# Editing a nanobody against a YwqK family antitoxin

The target, a bacterial toxin-antitoxin system YwqK family antitoxin: MEINKVYGTLDGSWTKWYADGKKEEEGKYKGGIKVGTWSRFSMAGTIVEEWNYDTKGRNLYEITYYDNGTVKEYRVFFSKTIQEYNVDGSIKGDKIPFN

The starting nanobody (VHH): QVQLVESGGGLVQAGGSLRLSCAASGSNLSDKNIGWYRQAPGKQRELVAAILPYGIKAYADSVKGRFTLSRDNAKNTVYLQMNSLKPEDTAVYYCNVVNSPDYWGQGTQVTVSS

The site lay mostly on target strands rich in tyrosines and aliphatic side chains. The binder's CDR2 supplied most of the initial contacts: Leu52, Pro53, Tyr54 and Ile56 covered a patch around target Tyr61, Tyr65 and Tyr74, while Ala50, Ala58 and framework Leu47 met target Phe78. Numbering runs sequentially along each chain rather than by an antibody scheme.

All structures and effects were computed, and none was measured by experiment. Each mutant was compared with the parent sequence, the best design up to that point.

## 1. L52S and K57N

These CDR2 edits were predicted to weaken binding greatly. Binder Leu52 had rested against target Tyr61, Tyr74 and Val76, whereas Lys57 only grazed target Lys95. No reliable complex emerged. A small, polar serine probably suited that hydrophobic patch poorly, although the edits were not separated.

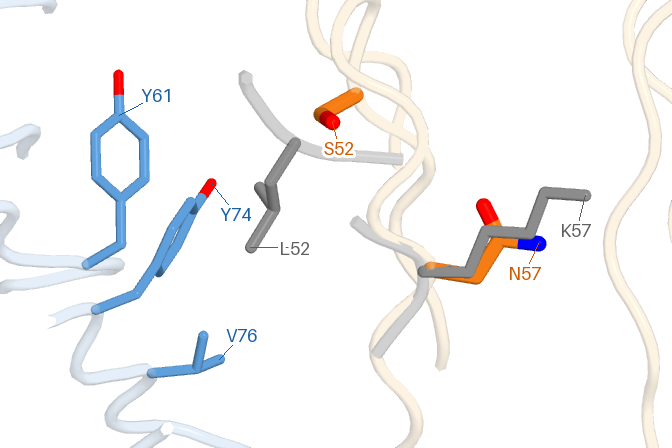
L52S and K57N overlaid on the parent's pose near target Tyr61, Tyr74 and Val76, with old side chains gray, new ones orange and target residues blue. In every panel, a dashed line is a polar contact in that particular model; the discussion ignores those that don't recur across predictions.

## 2. Y54P and Y59W

Predicted affinity fell sharply with this CDR2 pair, and the binder could not be placed with confidence. Its Tyr54 had contacted target Ile63, Tyr65 and Val71 and hydrogen-bonded to Tyr65; its Tyr59 was peripheral. Proline lacks both the aromatic ring and the hydroxyl, making Y54P the likelier cause.

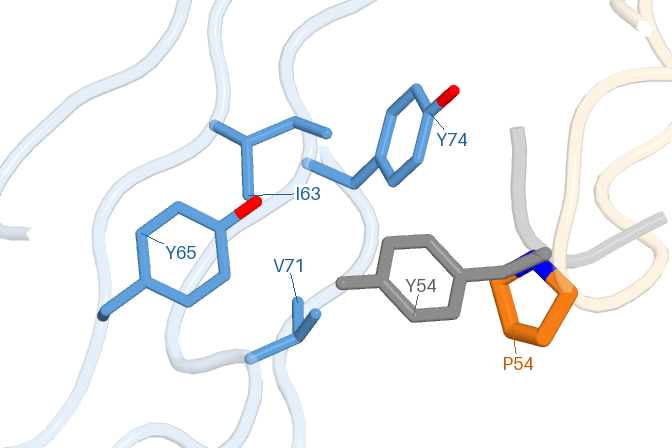
Y54P beside target Ile63, Tyr65, Val71 and Tyr74.

## 3. N28T and P101D

This mutant outperformed the parent sequence in silico. Binder position 28, in CDR1, had no steady target contact before or after. In CDR3, Asp101 settled against target Thr55, a contact proline had not held. A polar side chain may have suited this polar loop, though neither edit was tested alone. Both were carried forward.

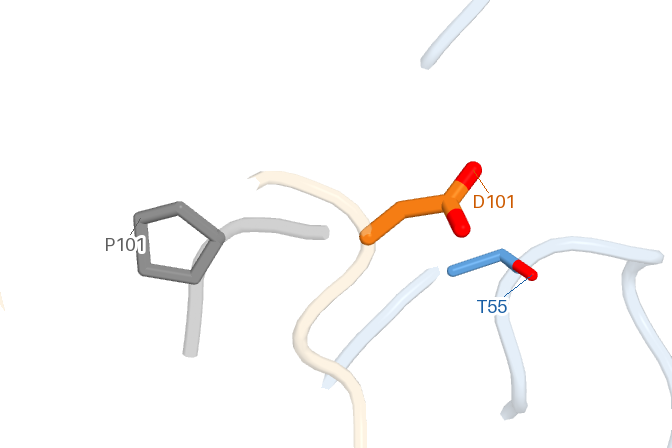
P101D near target Thr55, with the old binder overlaid on the new pose.

## 4. N33D and A50F

Together, these edits were expected to reduce affinity substantially. In CDR1, binder Asp33 gained a hydrogen bond to target Tyr61, and in CDR2, Phe50 reached beyond target Phe78 to Leu60, Tyr61 and Val76. However, binder Leu52 lost target Val76, and Pro53 lost target Tyr61 and its backbone hydrogen bond to Tyr74. The bulky phenylalanine may have displaced CDR2.

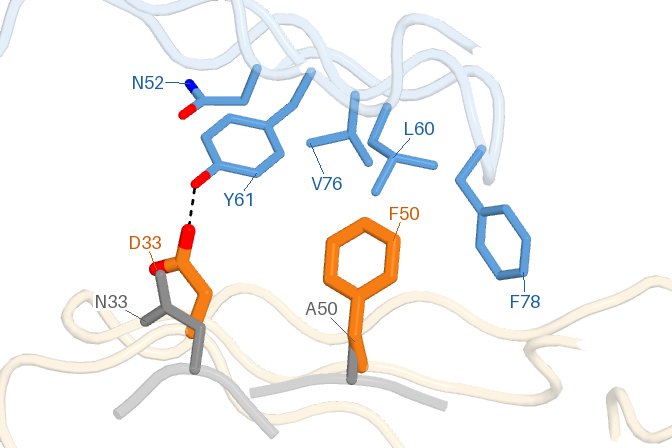
A50F and N33D among target Leu60, Tyr61, Val76 and Phe78.

## 5. Y54R and S100V

Predicted affinity decreased with these edits. Binder Arg54 still lay against target Tyr65, Val71 and Tyr74, but lost Ile63 and the hydrogen bond to Tyr65. In CDR3, Val100 gave up serine's faint contact with target Thr55. A flexible, charged chain was plausibly a poor substitute for a flat ring, though either edit could have contributed.

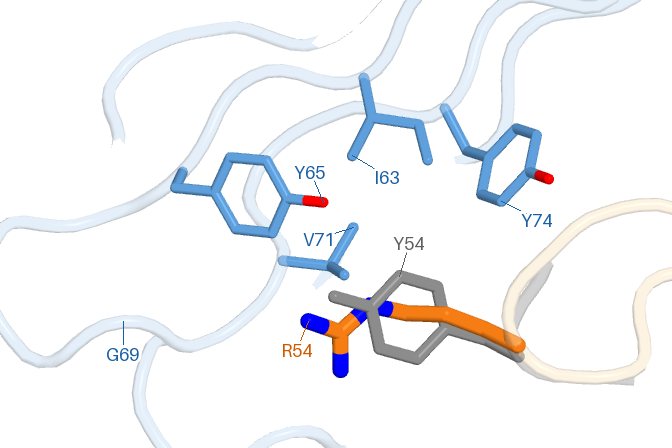
Y54R beside target Ile63, Tyr65, Val71 and Tyr74.

## 6. L52I

On its own, L52I was predicted to weaken binding. Binder Ile52 kept the parent's contacts with target Tyr61 and Val76 and added Tyr74, so the contacts did not explain the decline. Isoleucine branches closer to the backbone than leucine, which suggested that shape mattered here as well as hydrophobicity.

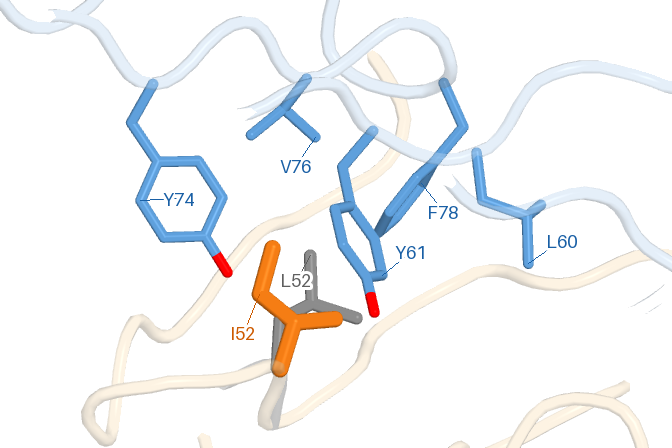
L52I among target Leu60, Tyr61, Tyr74, Val76 and Phe78.

## 7. P53T

The P53T mutant underperformed in silico. Binder Thr53 still hydrogen-bonded to target Tyr74 but, unlike proline, did not lean on Tyr61. Its neighbours also shifted: Leu52 left target Tyr61 and Tyr54 left target Tyr65. New contacts with target Gln83 and Tyr85 apparently did not compensate.

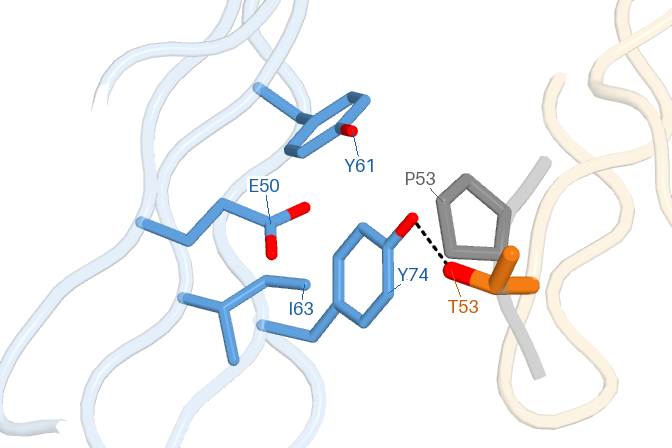
P53T near target Glu50, Tyr61, Ile63 and Tyr74.

## 8. L52A and Y59T

A large fall in predicted affinity followed these edits, with no dependable binding arrangement. Alanine was probably too short to cover target Tyr61 and Val76 as binder Leu52 had. Binder Tyr59 had only brushed target Phe78 and Ser79, but a contribution from its replacement could not be excluded.

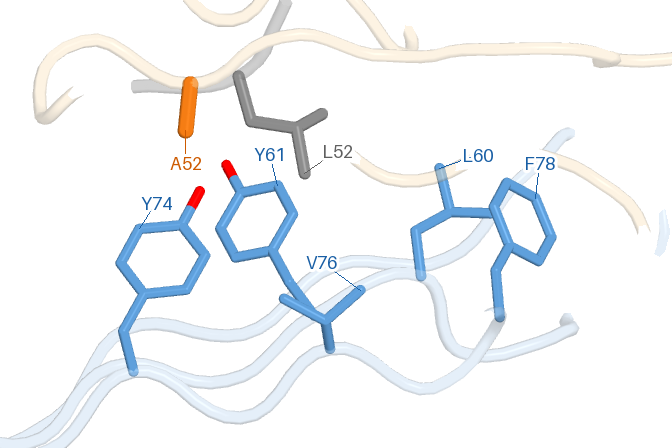
L52A among target Leu60, Tyr61, Tyr74, Val76 and Phe78.

## 9. L52K and N99T

This pair was expected to reduce affinity severely, and the pose became uncertain. L52K put a charge where leucine had met target Tyr61 and Val76. In CDR3, N99T replaced an asparagine that had hydrogen-bonded to target Asn52. Either change could have been damaging.

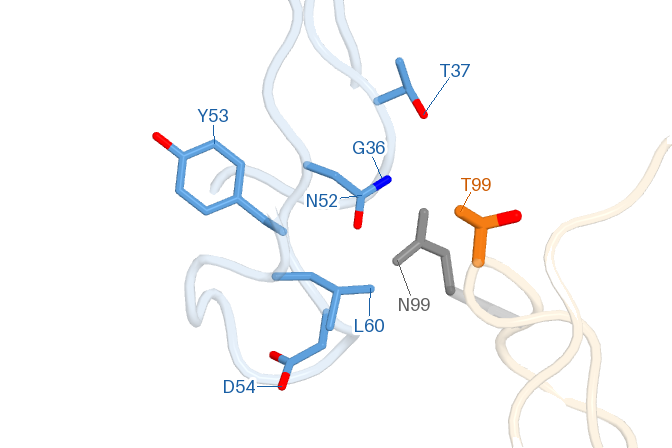
N99T overlaid on the parent's pose near target Asn52, Tyr53 and Asp54.

## 10. P53K and V98I

Predicted affinity rose with these edits. Binder Lys53 preserved proline's contact with target Tyr61 and the backbone hydrogen bond to Tyr74, and added a salt bridge to target Glu50. Lysine can lay its hydrocarbon stem on a ring while its tip reaches an acid, a plausible advantage here.

In CDR3, Ile98 touched target Leu60 as valine had. Binder Leu52 also gained that contact, and Asp101 exchanged target Thr55 for a salt bridge with Lys30. Neither edit could be credited alone, and both entered the parent sequence.

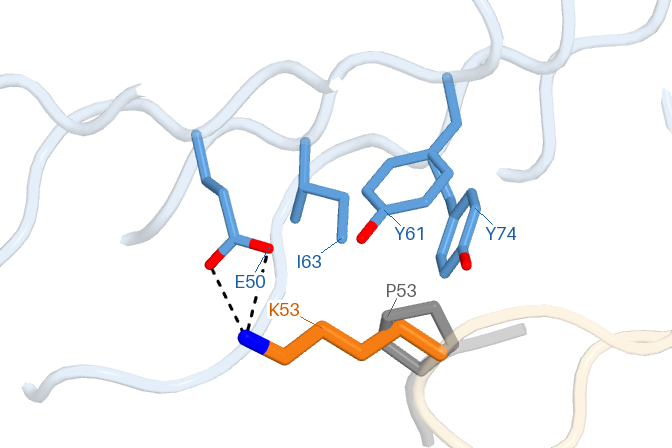
P53K near target Glu50, Tyr61, Ile63 and Tyr74.

## 11. I56V

Predicted affinity was essentially unchanged by I56V. Binder Val56 rested on target Tyr74 just as isoleucine had, suggesting that the extra carbon added little. The parent sequence kept Ile56.

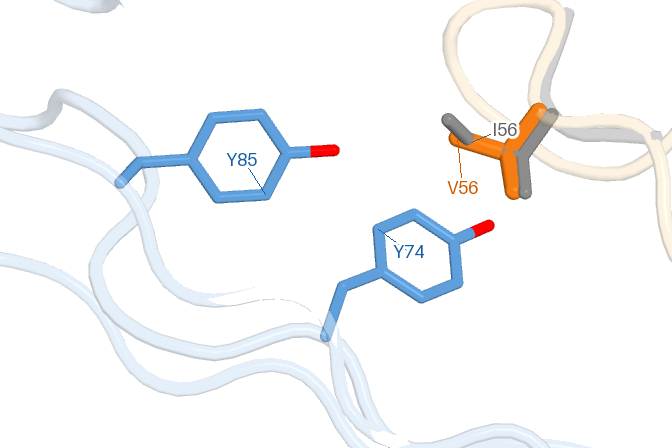
I56V near target Tyr74 and Tyr85.

## 12. I98L and N99S

These CDR3 edits were predicted to weaken binding markedly. Binder Leu98 still met target Leu60, but Ser99 lost asparagine's hydrogen bonds to target Asn52 and the Tyr53 backbone. Binder Leu52 also lost target Leu60, and Lys53 lost target Tyr61. Serine was probably too short to replace the amide, although I98L may have shared responsibility.

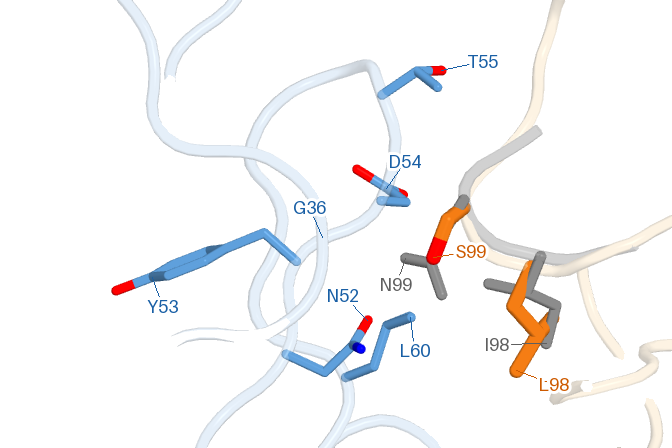
N99S and I98L near target Asn52, Tyr53, Asp54, Thr55 and Leu60.

## 13. L52W and Y59E

The mutant underperformed badly in silico and yielded no trustworthy pose. Binder Leu52 had fitted among target Leu60, Tyr61 and Val76, where tryptophan was probably too large. Y59E also brought a charge to the edge of the interface, so the cause remained uncertain.

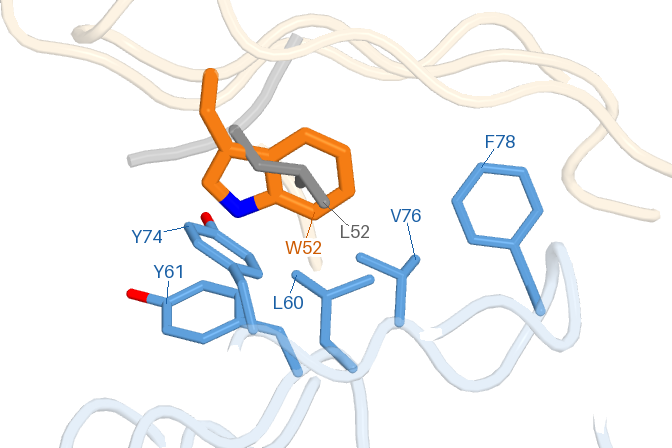
L52W overlaid on the parent's pose among target Leu60, Tyr61, Tyr74, Val76 and Phe78.

## 14. S100D

This single CDR3 edit was expected to enhance affinity. Binder Asp100, like serine, only skimmed target Thr55. The differences lay elsewhere: binder Asp101 traded its salt bridge with target Lys30 for packing and a hydrogen bond with Thr55, and framework Ala60 met target Phe78. The benefit thus appeared indirect, perhaps through repositioning of the loop. S100D was carried forward.

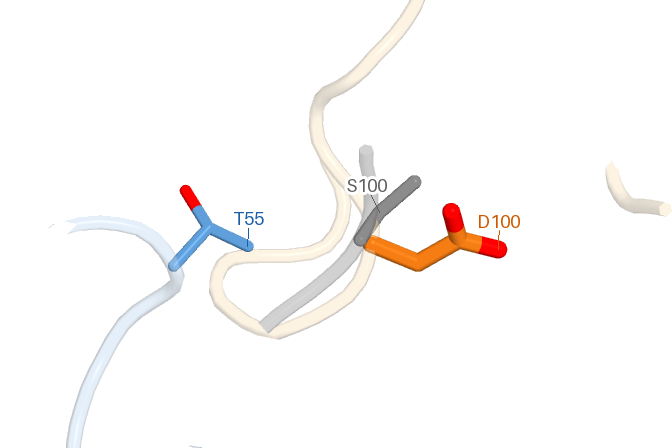
S100D beside target Thr55.

## 15. N33G and K53G

Predicted affinity decreased steeply with the two glycines. Binder position 33 lost target Leu60, while position 53 lost the Glu50 salt bridge, the Tyr61 contact and the backbone hydrogen bond to Tyr74. The bond from binder Tyr54 to target Tyr65 also disappeared, as did that from Asn99 to the target Tyr53 backbone. Removing both side chains may have loosened the loops too.

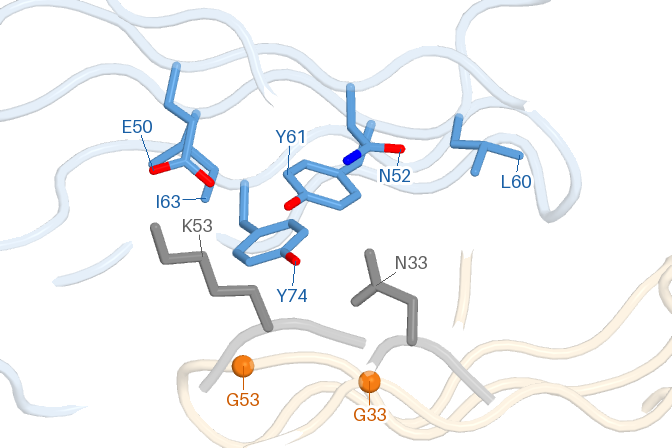
K53G and N33G near target Glu50, Leu60, Tyr61 and Tyr74.

## 16. L52I and I56G

This combination was predicted to weaken binding drastically, leaving no credible complex. L52I had been unfavourable alone in an earlier parent sequence, but less severely. I56G removed the side chain that lay on target Tyr74, which probably compounded the loss.

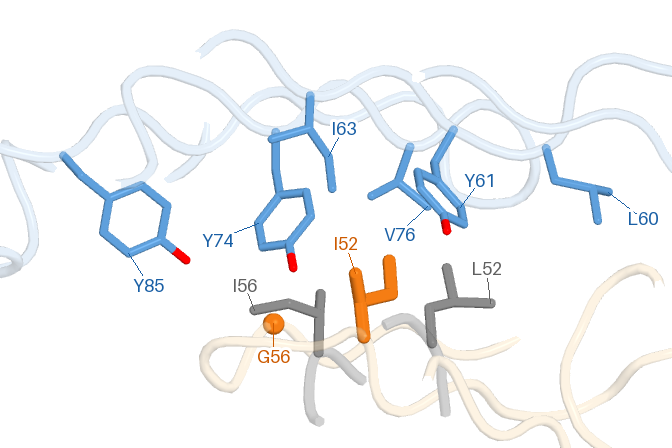
L52I and I56G near target Leu60, Tyr61, Tyr74 and Val76.

## The final design and what the target wants

Mutant 14 was the best overall, carrying N28T, P53K, V98I, S100D and P101D. Its interface was confidently modelled, and its predicted affinity was far above that of the starting nanobody.

Final sequence: QVQLVESGGGLVQAGGSLRLSCAASGSTLSDKNIGWYRQAPGKQRELVAAILKYGIKAYADSVKGRFTLSRDNAKNTVYLQMNSLKPEDTAVYYCNVINDDDYWGQGTQVTVSS

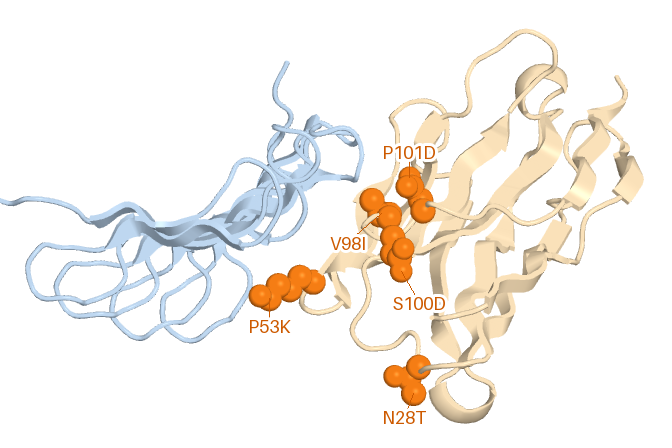
The final complex, with the target pale blue, the binder pale orange and side chains that differ from the start as orange spheres.

The predictions favoured a closely fitted CDR2 core: leucine at binder position 52 against target Leu60, Tyr61 and Val76, tyrosine at 54 against Ile63, Tyr65 and Val71, and isoleucine or valine at 56 against Tyr74. Binder Leu47 and alanines at 50, 58 and 60 accommodated target Phe78.

Around that core, they favoured lysine at binder position 53 to reach target Glu50 while covering Tyr61, and asparagine at 99 to bond with target Asn52 and the Tyr53 backbone. The best design also had Asn33 and Ile98 against target Leu60, and aspartates at 100 and 101 beside target Thr55.

The predictions argued against replacing binder Leu52, even with isoleucine, and against threonine at 53. With less certainty, because those edits came in pairs, they also disfavoured bulk at 50, glycine at 33, 53 or 56, and replacing Tyr54 or Asn99. New contacts alone were a poor guide, especially when established ones were lost.